Designing a minibinder against an archaeal PUA domain protein

A leucine sits on a surface loop of the target, an archaeal PUA domain-containing protein, with other nonpolar side chains nearby and a group of arginines on the strands beyond. A 93-residue helical minibinder is modelled against this site. All structures and outcomes here come from computational prediction, and none has been confirmed by experiment.

Target sequence: MQEPTPKELIRLRAVADYLFDRGVGSRLFPEGVRIIKTRGRIRQVWLGDKILCTIRASDGFIVLNRRGAELLHAALRPPRLRVMVSEEAAPFVATGKTVFAKHVISADPEIRPAEEVLVVDPGDRLLASGRALLSGEEMMAFKTGVAVVVRRGTGGA

Starting binder: MSEKERAMILRSIGMLIEMMLEDIEDFEDFETYYSVAAMDVEDAPVFDEEMYEIVKELLKELGEYENSEDPRIRDTVRELIRVVDERYKKSQQ

Modelled complex:
Amino acid sequence: MQEPTPKELIRLRAVADYLFDRGVGSRLFPEGVRIIKTRGRIRQVWLGDKILCTIRASDGFIVLNRRGAELLHAALRPPRLRVMVSEEAAPFVATGKTVFAKHVISADPEIRPAEEVLVVDPGDRLLASGRALLSGEEMMAFKTGVAVVVRRGTGGA
Amino acid sequence: MSEKERAMILRSIGMLIEMMLEDIEDFEDFETYYSVAAMDVEDAPVFDEEMYEIVKELLKELGEYENSEDPRIRDTVRELIRVVDERYKKSQQ
């Protein structure tokens, strides 16, 4: 595990700004992050003893781990990238269970399919992060189908 | 079943297959997309011959990993193909 070069840190932050929102990159990747490379490419970003994200080999997409999702959640004001589920669904989502459209009570209407999203309860408490299969508008309109593939729950115990 | 609902089922399955390909180097995520894709196929209310042929076409690139040297990848790909074939077989009974 090594420190990123200044150019590498700038690039990581620029990708986060592009994917999520302007100004997010320095909040997601503060000074002191460390990286793991595979075959010369950055594949993991760490802060202290916690992984923030993995970087997908195929296209460089940022795939959030729990700590990275917490930092992104803190950096973004509601409703940005939020998928809000019912109180009844929240404990299951926190354990990493799939979010179905019927469980969504509101969603950021700007969410597009395939985006990384934050799943929250009605109080905006972070439950999970994952990948949207529906747009934010579709999540609110549909009563069937998968809305978010959850990859990282925040807990369940 | 409406033509729109049918298209949405196929879109979901296709997106999940693509996500498996994108994350083939991270087996935990790869397996997660597989499990949701398998569920979508199993739970589809209709799975006629046209849908089956479309899903088989969507599986073409992933099917190249049917003989992957990584047994976790290989076994998962083979299982998704089996799930699709079995769902179609069941629809003909």

The leucine is Leu133, and the binder's first helix covers it with Met15, Leu16 and Met19. The second helix lies along the target's Phe100, Val146, Val149 and Arg151. Each variant is made from, and compared with, the best design so far, called the reference.

1. Glu25Asp + Asp29Tyr + Tyr33Phe alters the binder's loop and second helix. Glu25 grazes the target's Arg43 and Ala57, Asp29 lies against Arg151 and pairs with Arg152, and Tyr33 touches Val149 and hydrogen-bonds to Arg151. The variant ranks far lower and is dropped. It cannot be placed reliably on the target. Removing an acid and a hydroxyl beside arginines may be responsible, but the effects are not separable.

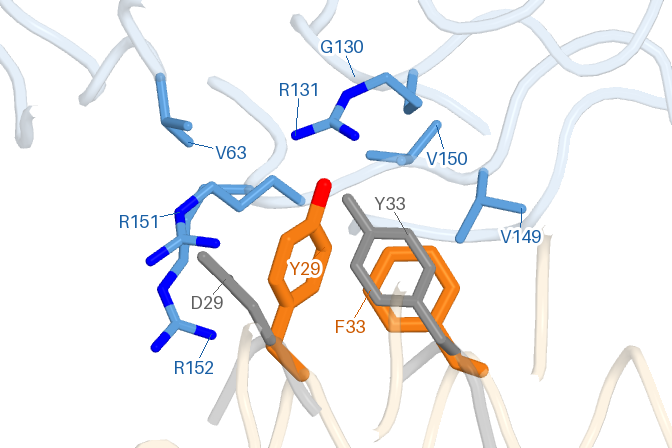
Asp29Tyr + Tyr33Phe near the target's Val149, Arg151 and Arg152, with old side chains gray, new ones orange and target residues blue. Throughout, dashed lines are the polar contacts of just the one model drawn; the description keeps to bonds found in a majority of the models.

2. Asp40Leu replaces a second-helix acid that only brushes the target's Val146. Predicted affinity increases, and this becomes the reference. Leu40 makes equally slight contact. Elsewhere, binder Lys4 reaches Phe142 and Met8 reaches Leu134, while Arg11 loses its hydrogen bond to the Leu133 backbone. A nonpolar neighbour may suit valine better than a charge does, though the local contacts do not explain the gain.

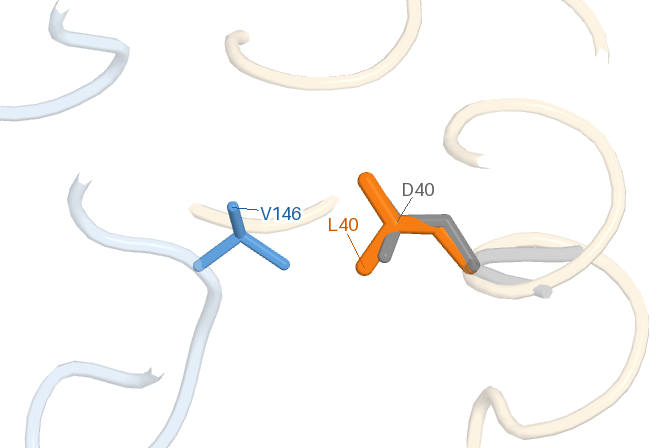
Asp40Leu beside the target's Val146.

3. Tyr33Asp + Val36Leu changes the second helix, where Tyr33 meets the target's Arg131, Val149 and Arg151, and Val36 rests on Val146 and Val149. The result is a better predicted binder, and both substitutions are carried forward. Asp33 forms a salt bridge with Arg151, and Leu36 extends to Thr98 and Phe100 while keeping the valines. Either the charge pairing or the wider nonpolar contact could account for the gain.

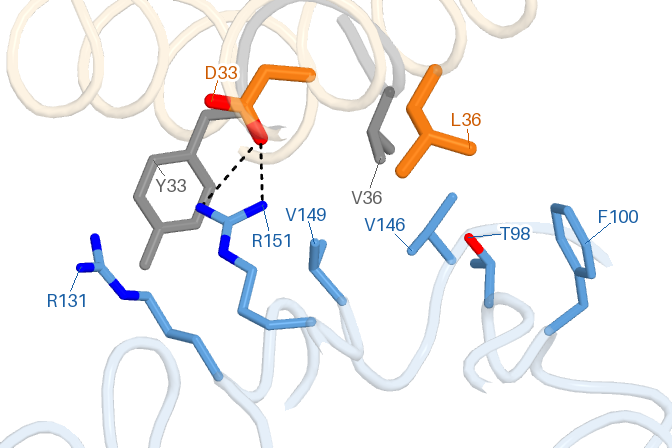
Tyr33Asp + Val36Leu with the target's Thr98, Phe100, Val146, Val149 and Arg151.

4. Met19Tyr + Glu22Trp puts aromatic rings on the first helix. Met19 touches the target's Arg131 and Val149, and Glu22 forms salt bridges with Arg56 and Arg131. The pair is predicted to weaken binding and is not kept. Tyr19 hydrogen-bonds to the backbone of Ala114 and Ala132, while Trp22 lies against the arginines without offsetting their charge. Losing that acid may outweigh the added contacts, although neither change is isolated.

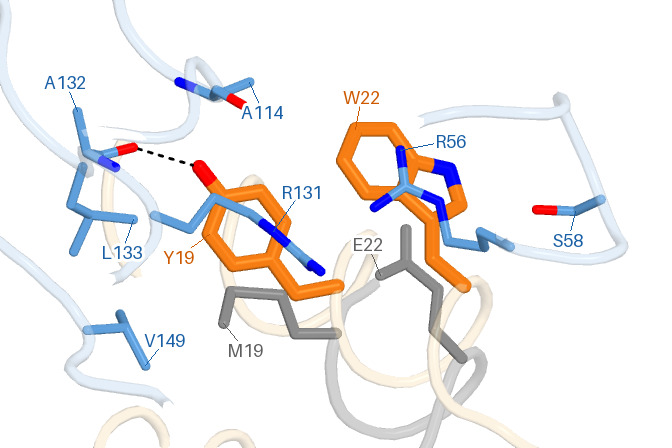
Met19Tyr + Glu22Trp among the target's Arg56, Ala114, Arg131, Ala132 and Leu133.

5. Leu16Gln changes a first-helix residue that rests on the target's Leu133. The predicted loss is large, so leucine stays. Gln16 still touches Leu133, which suggests that the difficulty is chemical. An amide pressed against a hydrocarbon side chain gives up hydrogen bonds to water and receives none in return.

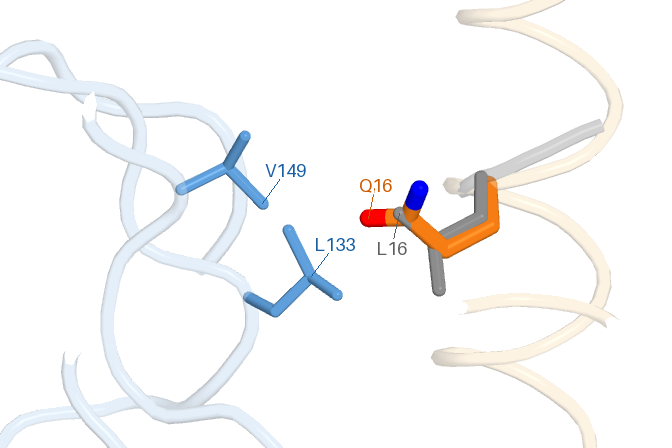
Leu16Gln with the target's Leu133 and Val149.

6. Glu22Asp + Met39Ile shortens the acid paired with the target's Arg56 and Arg131 and replaces the second-helix methionine on Phe100. The ranking is essentially unchanged, and the reference stands. Asp22 loses the salt bridges but touches Arg56 and hydrogen-bonds to Ser58, while Ile39 has no lasting contact. The lost interactions appear dispensable, at least while position 22 remains negative.

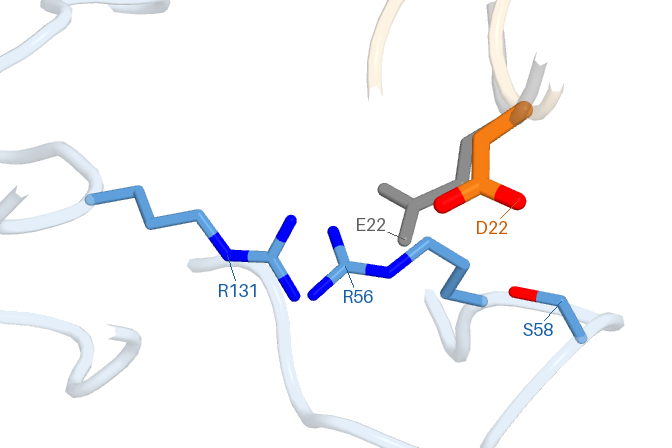
Glu22Asp near the target's Arg56, Ser58 and Arg131.

7. Met19Trp enlarges the first-helix side chain lying on the target's Arg131 and Val149. Predicted affinity stays about level, and the reference is retained. Trp19 also covers Ala114 and Leu133, but binder Arg11 loses its hold on Pro113 and the Leu133 backbone, and Leu36 leaves Phe100. The ring fits, and these gains and losses may cancel.

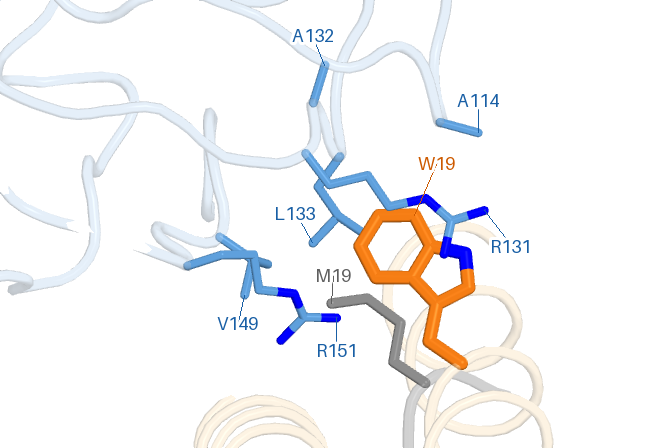
Met19Trp with the target's Ala114, Arg131, Leu133 and Val149.

8. Arg11Tyr + Met15Leu alters neighbouring turns of the first helix. Arg11 touches the target's Pro113, hydrogen-bonds to the Leu133 backbone and pairs with Glu138, while Met15 contacts Pro113, Ala114 and Leu133. This is a far poorer predicted binder and is set aside. Leu15 keeps the methionine's partners, whereas Tyr11 keeps only Pro113. The missing salt bridge is a plausible cause, though leucine's branched shape could also contribute.

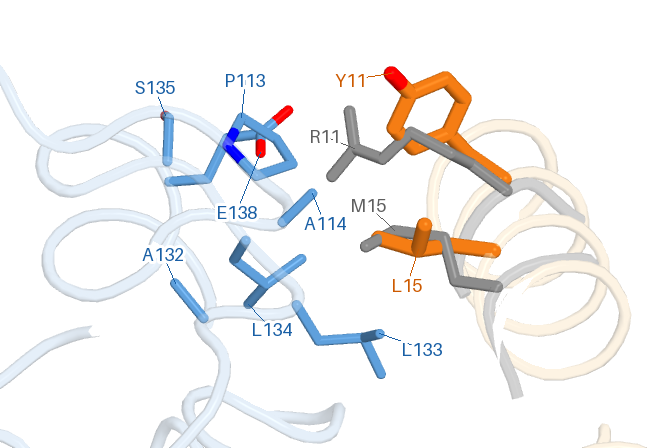
Arg11Tyr + Met15Leu near the target's Pro113, Ala114, Leu133 and Glu138.

9. Met19Trp + Leu36Val + Thr76Ile spans three helices. Met19 touches the target's Arg131 and Val149, Leu36 touches Thr98, Phe100, Val146 and Val149, and Thr76, on the fourth helix, has no persistent target contact. The variant ranks higher and becomes the reference. Trp19 again adds Ala114 and Leu133, Val36 retains only the valines, and Ile76 stays off the interface. Since Met19Trp alone is neutral, the gain presumably needs one or both of the other changes, perhaps through how the helices settle together.

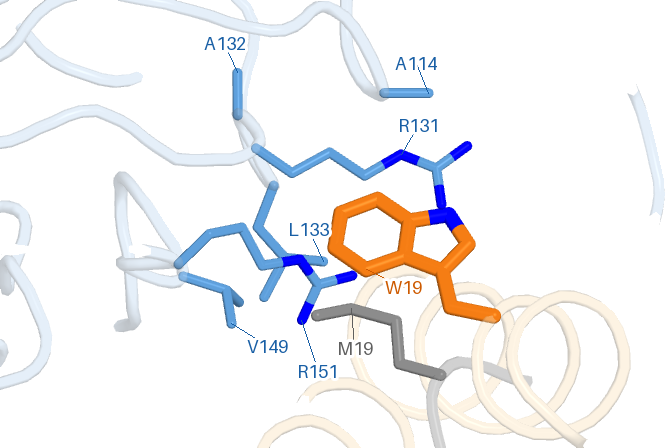
Met19Trp amid the target's Ala114, Arg131, Ala132, Leu133 and Val149.

10. Met8Leu + Asp33Asn + Leu40Arg involves both interface helices. Met8 lies on the target's Leu134, Phe142 and Gly145, Asp33 pairs with Arg151, and Leu40 now sits against Val146. Predicted affinity decreases, and none of the changes is kept. Leu8 loses Gly145, neutral Asn33 loses the salt bridge, and Arg40 merely skims Gly145 and Val146. A more positive binder probably suits this arginine-rich site less well, but any of the three could matter.

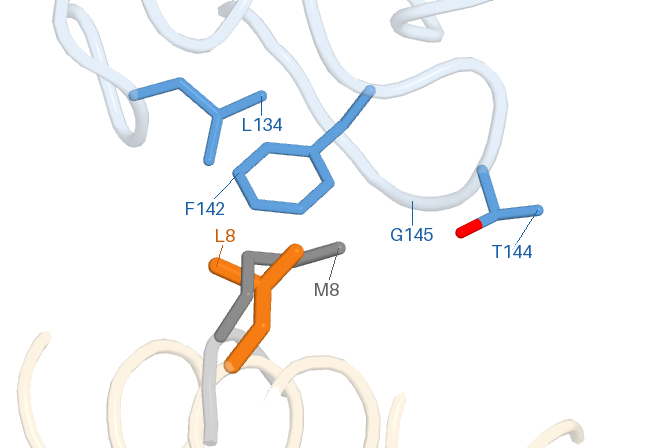
Met8Leu with the target's Leu134, Phe142, Thr144 and Gly145.

11. Arg11Asp + Glu25Tyr + Leu40Glu changes the charge at each position. Arg11 pairs with the target's Glu138, Glu25 now pairs with Arg41 and touches Ala57, and Leu40 meets Val146. The variant ranks far below the reference and is discarded. No dependable binding arrangement emerges, so new contacts cannot be read. Repulsion between Asp11 and Glu138 is one possible cause, alongside a lost loop salt bridge and an acid returned beside Val146.

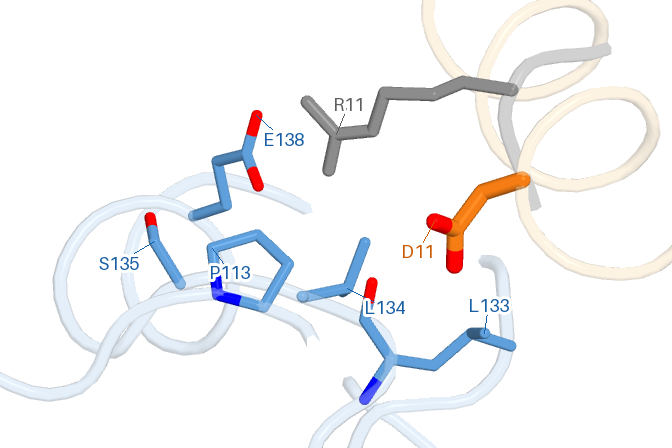
Arg11Asp laid onto the reference's pose, near the target's Pro113, Leu133 and Glu138.

12. Lys4Arg + Asp23Met alters opposite ends of the first helix, where Lys4 leans on the target's Phe142 and Asp23 pairs with Arg151. Predicted binding hardly moves, leaving the reference in place. Arg4 keeps Phe142, Met23 rests against Arg56, and binder Glu25 gains a salt bridge with Arg43. These contacts may compensate for the lost pairing.

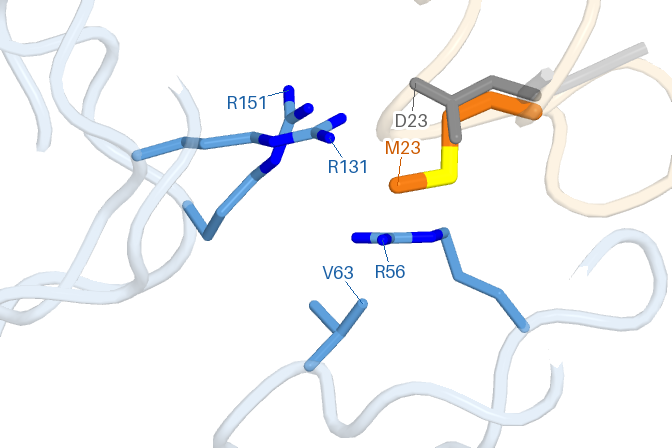
Asp23Met among the target's Arg56, Val63, Arg131 and Arg151.

13. Glu28Trp + Asp29Trp + Asp33Glu replaces acids on the second helix. Glu28 just reaches the target's Arg152, Asp29 touches Arg151 and pairs with Arg152, and Asp33 pairs with Arg151. A large predicted loss follows, and the reference holds. Trp28 lies on Arg152 and Trp29 on Val149 and Arg151, while Glu33 finds no stable partner. Aromatic contact seems a poor replacement for charge pairing here, though the individual costs are unknown.

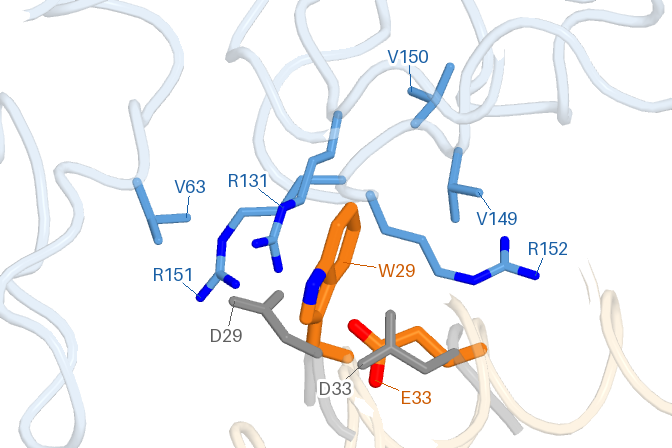
Asp29Trp + Asp33Glu beside the target's Val149, Arg151 and Arg152.

14. Lys4Tyr + Leu16Lys + Glu25Lys changes the first helix and loop. Lys4 touches the target's Phe142, Leu16 covers Leu133, and Glu25 pairs with Arg41 beside Ala57. The variant ranks much lower and is not adopted. Its position on the target is too uncertain to assign contacts. In the reference's arrangement, Lys16 would press a charge against Leu133 and Lys25 would face a like charge, both probably unfavourable.

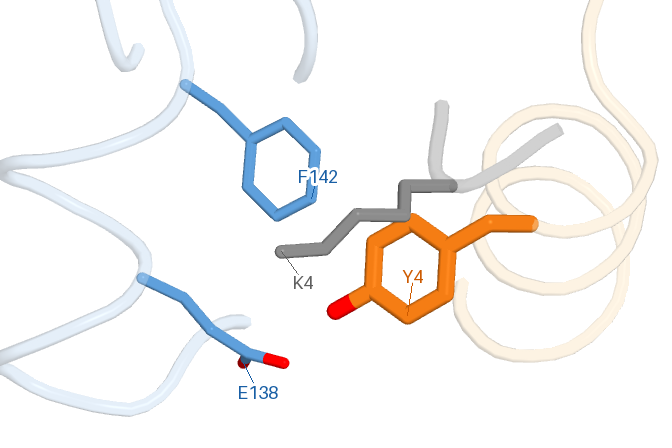
Lys4Tyr laid onto the reference's pose, with the target's Glu138 and Phe142.

15. Lys4Phe + Asp29Glu replaces the lysine on the target's Phe142 and lengthens the acid at Arg151 and Arg152. The variant ranks about the same, so the reference is unchanged. Phe4 contacts Phe142, and Glu29 keeps the Arg152 salt bridge while reaching Val63, but binder Met8 loses Leu134 and Gly145. Charge may matter more than length at position 29.

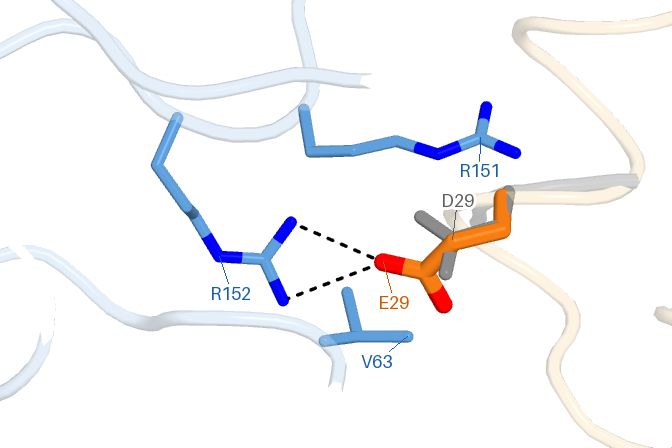
Asp29Glu with the target's Val63, Arg151 and Arg152.

The best design is variant 9, which differs from the start by Met19Trp + Tyr33Asp + Asp40Leu + Thr76Ile, position 36 having returned to valine. It ranks far higher than the starting binder, and its interface is predicted with confidence.

Final binder: MSEKERAMILRSIGMLIEWMLEDIEDFEDFETDYSVAAMLVEDAPVFDEEMYEIVKELLKELGEYENSEDPRIRDIVRELIRVVDERYKKSQQ

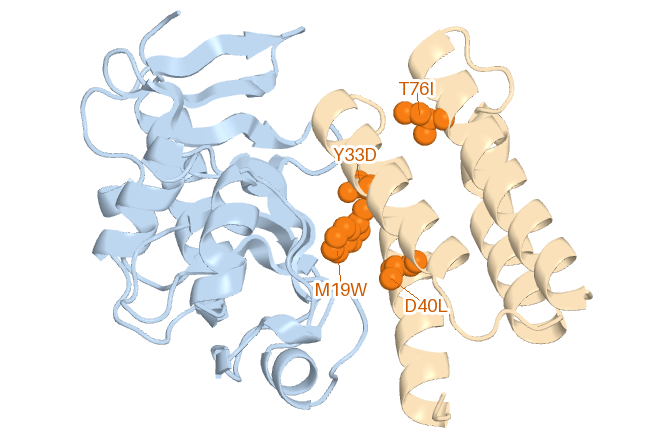
The final complex, with the target pale blue, the binder pale orange and side chains that differ from the start as orange spheres.

The predictions favor a nonpolar centre flanked by complementary charges. Binder Met15, Leu16 and Trp19 cover the target's Leu133, with the clearest evidence for a nonpolar side chain at position 16, while position 19 accepts methionine or tryptophan. Met8 extends this surface to Leu134 and Phe142, and Val36 and Leu40 extend it to Val146, with leucine preferred over aspartate at 40.

Around that centre, the predictions favor arginine at binder position 11, facing Glu138, and acids at 22, 25, 26, 29 and 33, facing the target's arginines, although the support comes from modelled contacts and combined substitutions. Either acid appears acceptable at 22 and 29, aspartate is best supported at 33, and positions 4, 23 and 39 tolerate some change. The choices to avoid are polar side chains at 16, loss of the arginine at 11, and aromatic or positive residues in place of the acids at 22, 25 and 29.